# What does MliC want from a minibinder?

Target, MliC (membrane-bound lysozyme inhibitor of c-type lysozyme) from Rhodobacterales: MKKIALLLAFLPAAAFAEERVFECDAPDAEHPEMAAKLVKYDGQQKGHITIGDIDKDVDVFPGLDTLTYLYIGDGYTLHYNVHPEKGTFDYSASGSKSGWGKGACREITGQ

Starting binder, 85 residues: QNFGEFGSAEDELRAYVKFLVKALKKVKKKDYPLYIRAFFIQVKKWFLEGAFDLLVKIIEDHYKNGDISKETREIMLKQLREVLQ

Structure prediction before any mutation:
Amino acid sequence: MKKIALLLAFLPAAAFAEERVFECDAPDAEHPEMAAKLVKYDGQQKGHITIGDIDKDVDVFPGLDTLTYLYIGDGYTLHYNVHPEKGTFDYSASGSKSGWGKGACREITGQ
Amino acid sequence: QNFGEFGSAEDELRAYVKFLVKALKKVKKKDYPLYIRAFFIQVKKWFLEGAFDLLVKIIEDHYKNGDISKETREIMLKQLREVLQ
Repeated sequence: MKKIALLLAFLPAAAFAEERVFECDAPDAEHPEMAAKLVKYDGQQKGHITIGDIDKDVDVFPGLDTLTYLYIGDGYTLHYNVHPEKGTFDYSASGSKSGWGKGACREITGQ
Repeated sequence: QNFGEFGSAEDELRAYVKFLVKALKKVKKKDYPLYIRAFFIQVKKWFLEGAFDLLVKIIEDHYKNGDISKETREIMLKQLREVLQ
């Protein structure tokens, strides 16, 4: 008597809710660390950022043709604003780290 | 879900301030001026006429609802004046 089983698969389909993935170029050669991978989880005001050494889930505000990612660091903040229809982004940093930039940001399909 | 799909500019600003109020729960009080200022700089980038008066109204509504303290209200209004007035 053999069993058992097939187990395919475990994780329920709902756990695989769709997500949107954006890859944003560094805004200039002097700030390669500002290149970013930004993920938006479907159906939530949440996502994930990978920017330099930062690798964290964050809140995401969907607004005026943008997705705004907000990271709260120690003594500073980062805002990344993705414009999916234009294929661009801008960022700003305020506090102990400061600066701003803009560049190309592409949605990656098929992830 | 549709991003940017709000019925009016007021509805979008109300959603955005609600997002700010939620986010402040993760921020140390000493950093509130920095964080709140960054939010209003973002609103300025949207170039919405009348945003100042709407934001004052929205901030006052949150205070009356108990969503923010008196001190947080004063910080928000100060940063709003400095950025958008």

The site lies across MliC's strands, where hydrophobic Phe61, Leu70 and Ile72 sit among polar residues such as Lys40, Thr68 and His79, bordered by glycine-containing loops. Every structure and binding outcome here is a computed prediction, with nothing measured in an assay.

## Step 1: F19L

Is F19L, in the binder's first helix, worth making?

Result: Probably, yes. A large gain in binding is predicted, making this the running best.

The starting design has no reliable placement on MliC, whereas Leu19 settles against target Asp59, Phe61, Leu70 and Ile72. Phenylalanine may simply be too bulky here.

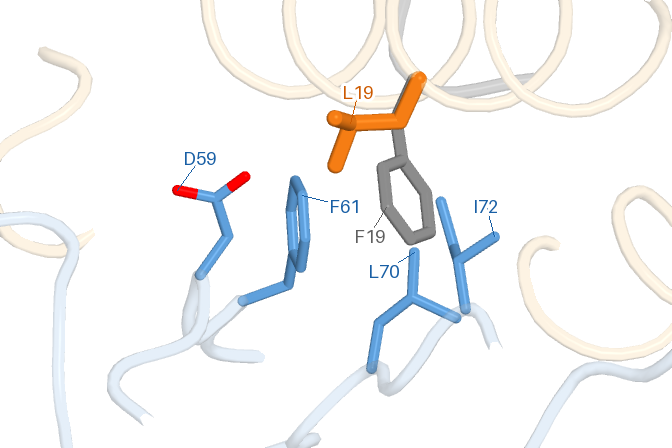
F19L beside target Asp59, Phe61, Leu70 and Ile72, with the old side chain gray, the new orange and target residues blue. Each close-up shows one of several predicted models, with close polar atoms joined by dashes; some don't hold up in repeat predictions, and the text doesn't count them.

## Step 2: F6L

Relative to the running best, would F6L, in the binder's opening loop, raise or lower binding?

Result: Lower it sharply, by prediction. Phe6 stays.

Phe6 rests against target Gln45, Phe61 and Pro62; with leucine, the binder's placement becomes uncertain. Both side chains are hydrophobic, so the flat ring probably matters.

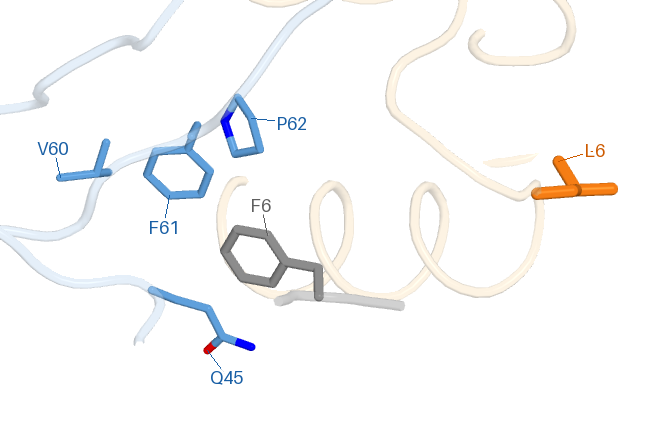
F6L overlaid on the earlier pose, near target Gln45, Phe61 and Pro62.

## Step 3: F3W

Would the binder lose grip with F3W, in the same loop?

Result: Yes, its predicted grip loosens, so we keep Phe3.

Phe3 only grazes target Pro62, while the larger tryptophan lies against target Gly63. That added contact does not explain the decline.

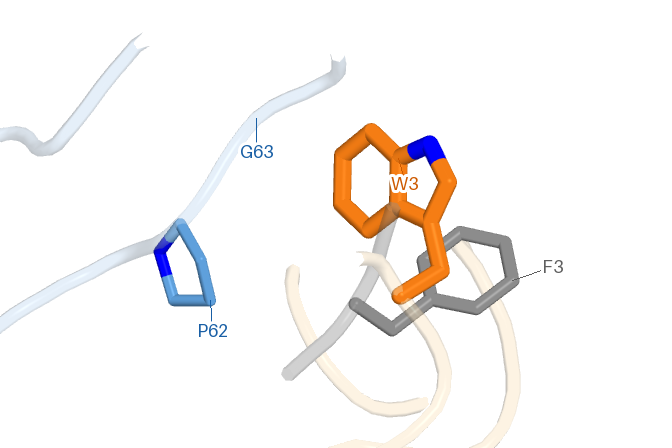
F3W beside target Pro62 and Gly63.

## Step 4: E5D

What does the loop change E5D do to affinity?

Result: It lowers predicted affinity, and Glu5 stays.

Glu5 forms a salt bridge with target Lys40 and hydrogen bonds with target Gly43 and Gln45. Aspartate merely brushes that glutamine, and the binder shifts. The charge is unchanged, so the shorter reach is the likely problem.

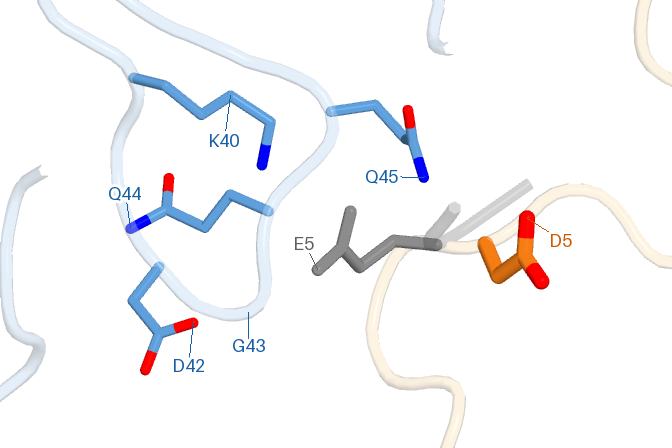
E5D near target Lys40, Gly43, Gln44 and Gln45.

## Step 5: E5R

What is E5R likely to do to binding?

Result: It is expected to diminish it, so we leave it out.

Arginine touches target Pro62 but gives up glutamate's salt bridge and hydrogen bonds, and binder Phe6 loses contacts too. A positive charge presumably suits target Lys40 poorly.

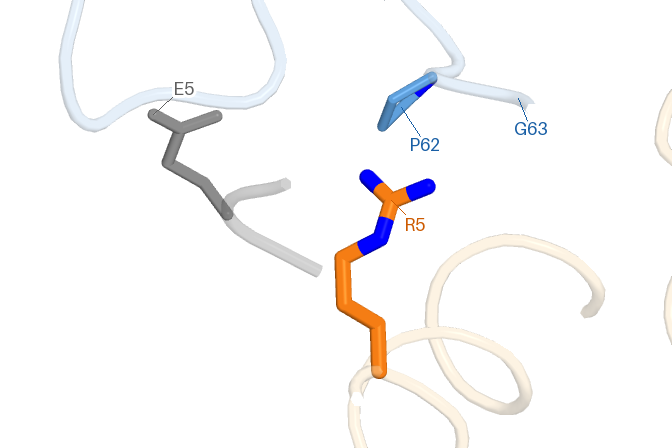
E5R in the new pose, near target Pro62 and Gly63.

## Step 6: E12M

Would E12M, in the first helix, be worthwhile?

Result: Probably, yes. Predicted binding rises greatly, and the change joins the running best.

Glu12 lies against target Phe61; methionine keeps that contact and adds target Pro62. An uncharged, flexible chain plausibly suits this nonpolar patch better than a carboxylate.

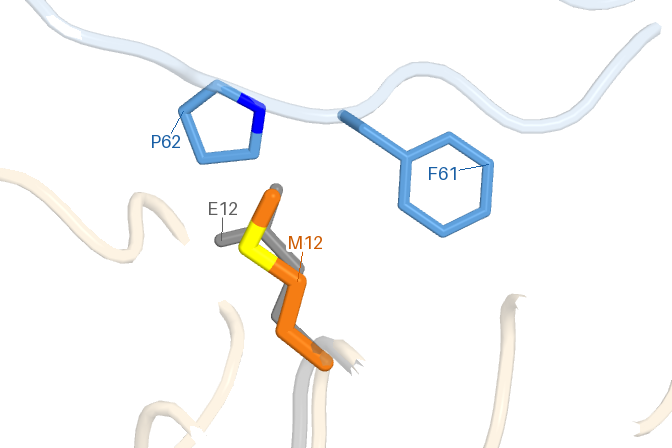
E12M beside target Phe61 and Pro62.

## Step 7: F6M

Should we expect the loop change F6M to raise or lower binding?

Result: Lower it greatly, the prediction says. We retain Phe6.

Methionine still meets target Gln45, Phe61 and Pro62, but binder Glu5, Leu19 and Phe39 each lose a contact. Perhaps a rigid ring steadies the wider interface as a flexible chain cannot.

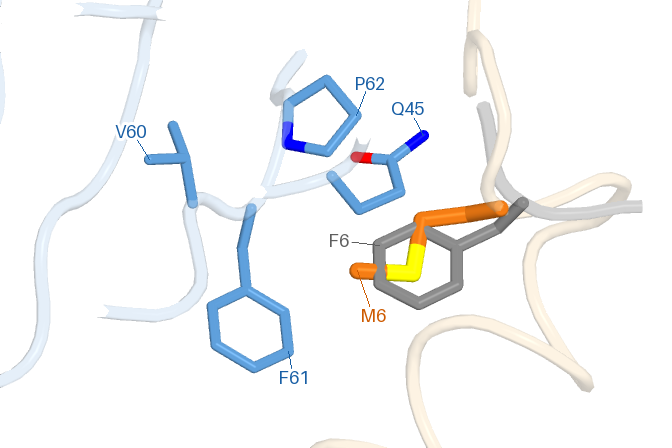
F6M among target Gln45, Val60, Phe61 and Pro62.

## Step 8: Y16R

With Y16R in the first helix, would the binder lose grip?

Result: Yes, its modelled grip loosens severely. Tyr16 remains.

Tyrosine covers target Phe61 and Leu70 and hydrogen bonds to target His79. With arginine, no dependable pose emerges. A charged chain probably cannot replace this pairing of ring and hydroxyl.

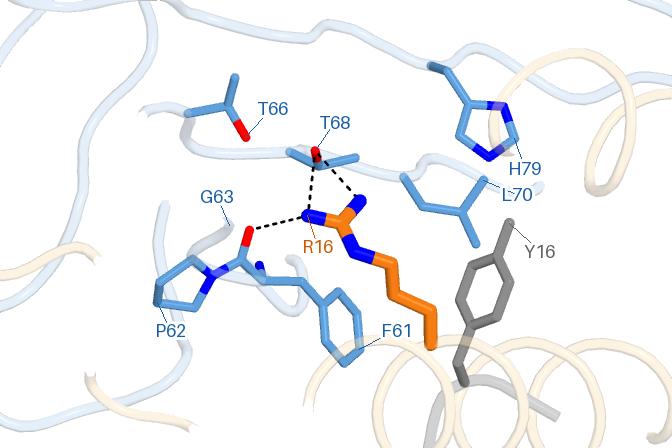
Y16R near target Phe61, Thr68, Leu70 and His79.

## Step 9: L34D

How does L34D, in the second helix, affect affinity?

Result: It raises computed affinity and is carried forward.

Neither residue keeps a lasting contact with MliC, although binder Asn2 and Glu5 gain packing against target Gly63 and Gln45, respectively. The effect seems indirect, and its cause is unclear.

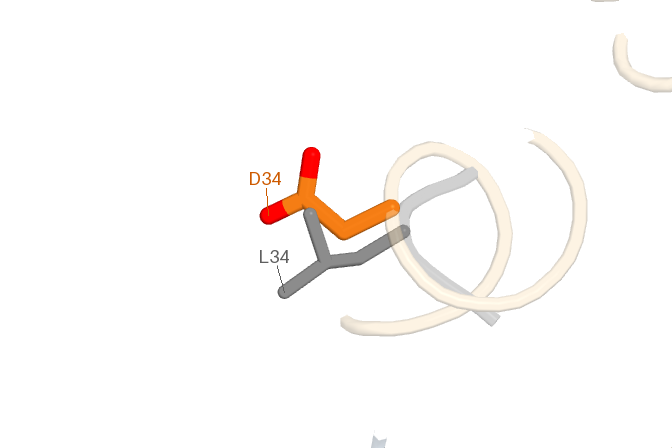
L34D, with no target residue near enough to draw.

## Step 10: F6P

What might F6P do to binding?

Result: A steep fall is predicted, so the running best stands.

Proline holds none of phenylalanine's contacts with target Gln45, Phe61 and Pro62. The binder shifts, and its Glu5 loses the salt bridge. Besides removing the aromatic ring, proline may distort the loop.

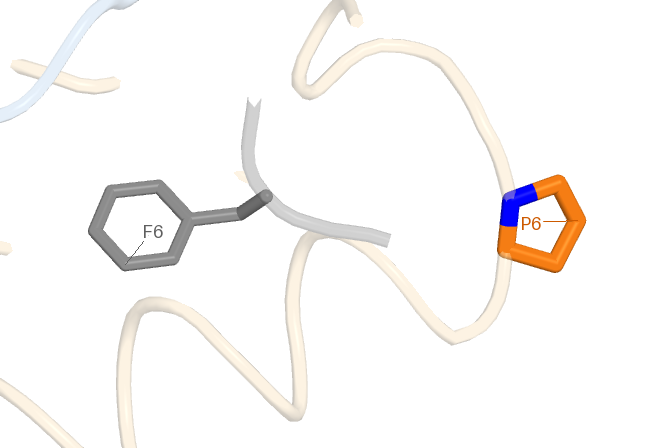
F6P in the new pose, with no target residue close enough to show.

## Step 11: L19S

Is L19S, back in the first helix, worth making?

Result: Not for binding, where little difference is expected. Leu19 stays.

Serine only skims target Asp59 and Leu70, giving up leucine's hold on target Phe61 and Ile72. This suggests that the first step owes more to removing phenylalanine than to leucine's own contacts.

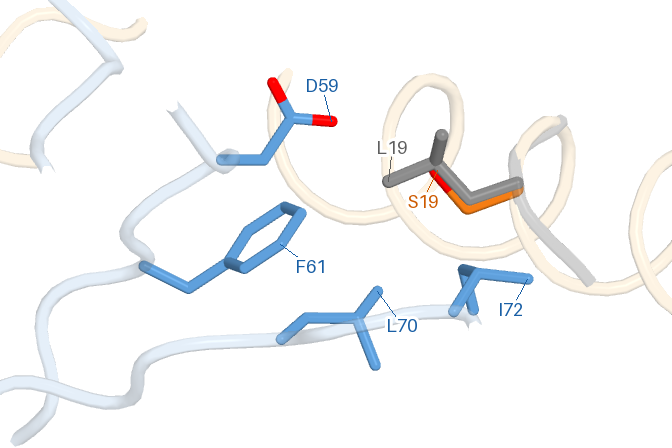
L19S beside target Asp59, Phe61, Leu70 and Ile72.

## Step 12: Y35V

Would Y35V, in the second helix, raise or lower binding?

Result: Raise it, according to the prediction. This becomes the running best.

Tyrosine contacts target Tyr76 and hydrogen bonds to target Thr77; valine meets target Ser94 instead. Binder Lys22, Lys26 and Asp31 gain contacts, so the smaller side chain may let its surroundings approach MliC.

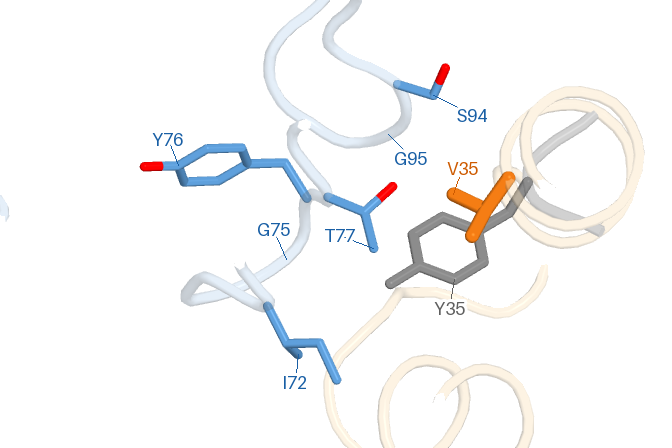
Y35V near target Tyr76, Thr77, Ser94 and Gly95.

## Step 13: D31L

Would D31L, in the same helix, cost the binder grip?

Result: No, predicted grip stays about the same. We keep Asp31.

Both residues lean on target Gly95, which offers leucine no side chain to bury. A new contact between binder Phe47 and target Leu64 brings no evident benefit.

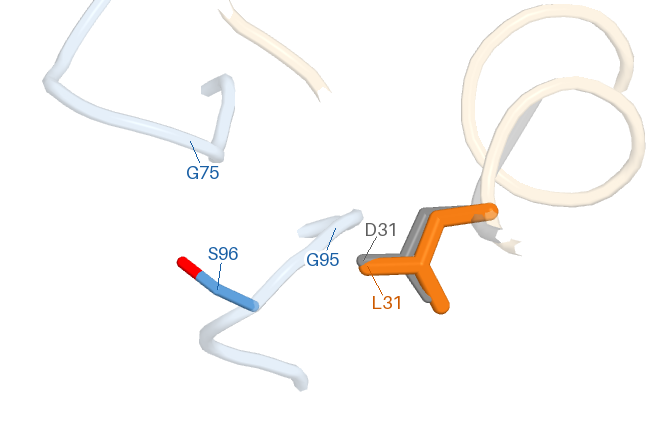
D31L beside target Gly75, Gly95 and Ser96.

## Step 14: Q42N

What happens to affinity with Q42N, further along that helix?

Result: Computed affinity is essentially unchanged, and Gln42 stays.

Glutamine hydrogen bonds to target Thr68 and Asn81. The shorter asparagine loses the first bond but keeps the second, along with packing against target His79, which apparently suffices.

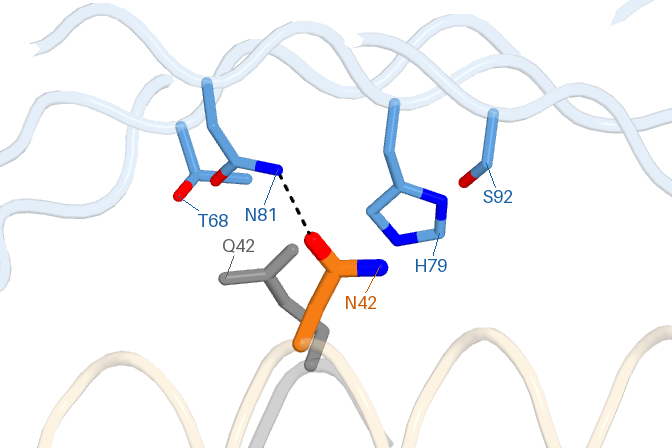
Q42N among target Thr68, His79 and Asn81.

## Step 15: G4M

What is G4M, in the opening loop, likely to do?

Result: Next to nothing for predicted binding, so Gly4 remains.

Glycine lightly brushes target Pro62, and methionine finds no consistent partner. Binder Glu5 and Trp46 each lose a contact, without apparent cost.

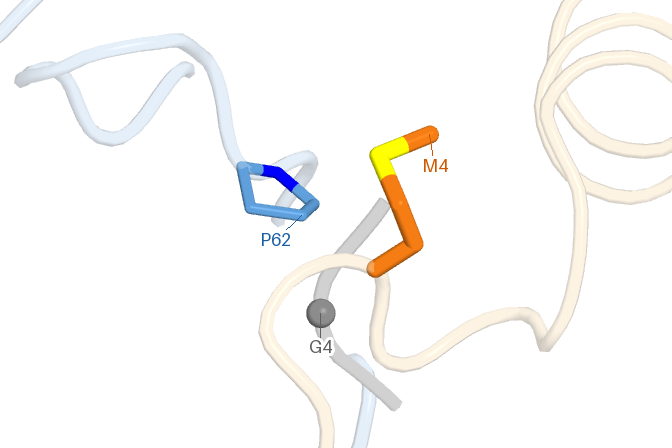
G4M near target Pro62.

## Step 16: F6Y

Is there anything to gain from F6Y?

Result: Not in binding, which is predicted to hold level. Phe6 stays.

Tyrosine preserves the loop's contacts with target Gln45, Phe61 and Pro62. Set beside leucine, methionine and proline, it supports the inference that this position needs an aromatic ring.

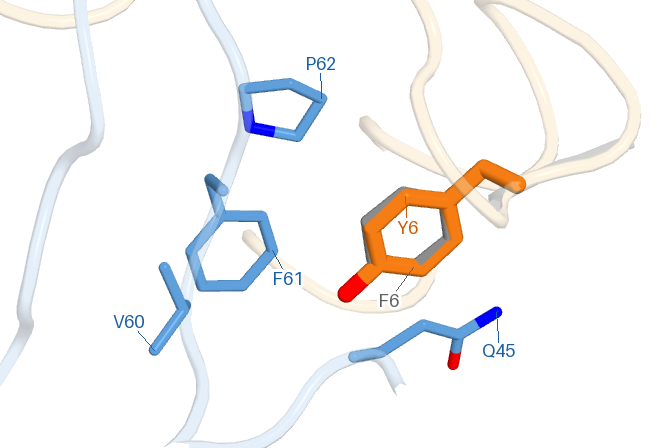
F6Y among target Gln45, Val60, Phe61 and Pro62.

## Step 17: K45S

Would K45S, in the second helix, strengthen or weaken binding?

Result: Neither; modelled binding is about the same, and we keep Lys45.

Serine gives up lysine's salt bridge with target Asp90 and makes no stable contact of its own. Competition from water may leave that bridge worth little.

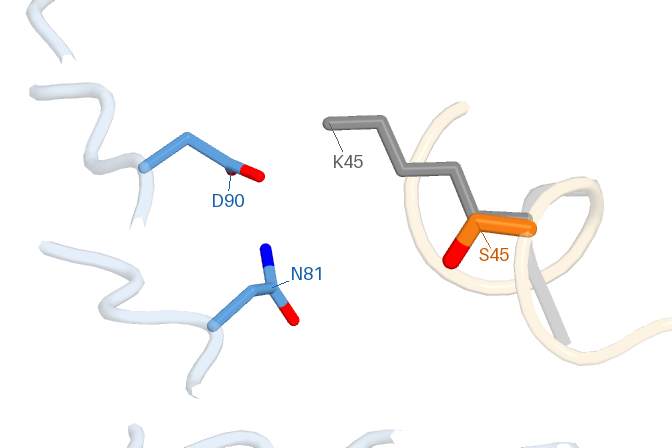
K45S near target Asn81 and Asp90.

## What do the predictions favor?

The overall best design carries F19L, E12M, L34D and Y35V, and is predicted to bind far better than the start, with a confidently modelled interface.

Final binder: QNFGEFGSAEDMLRAYVKLLVKALKKVKKKDYPDVIRAFFIQVKKWFLEGAFDLLVKIIEDHYKNGDISKETREIMLKQLREVLQ

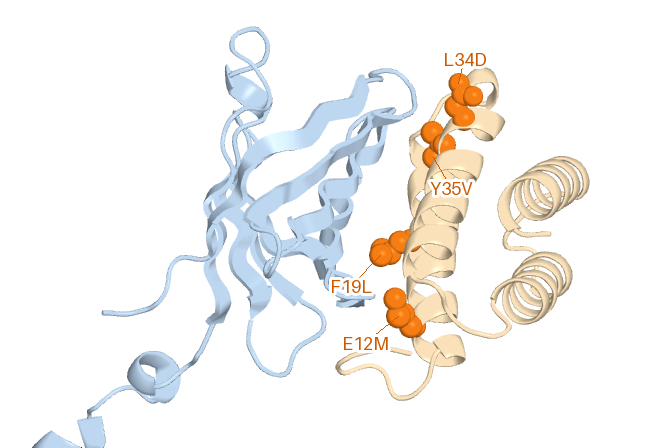
The final complex, with MliC pale blue, the binder pale orange and the changed side chains as orange spheres.

The predictions favor surrounding target Phe61 with an aromatic ring at binder position 6, methionine at 12 and tyrosine at 16. Glutamate at binder position 5 appears to supply both the charge and the reach for target Lys40. Binder Phe39 and Trp46 also lie against the strands, though no step tests them.

Elsewhere on the binder, the predictions favor modest size: leucine or serine over phenylalanine at 19, and valine over tyrosine at 35. They also prefer aspartate to leucine at 34, while positions 4, 31, 42 and 45 tolerate the changes tried. They argue against tryptophan at 3, a shorter or positive side chain at 5 and, most strongly, arginine at 16 or losing the aromatic ring at 6.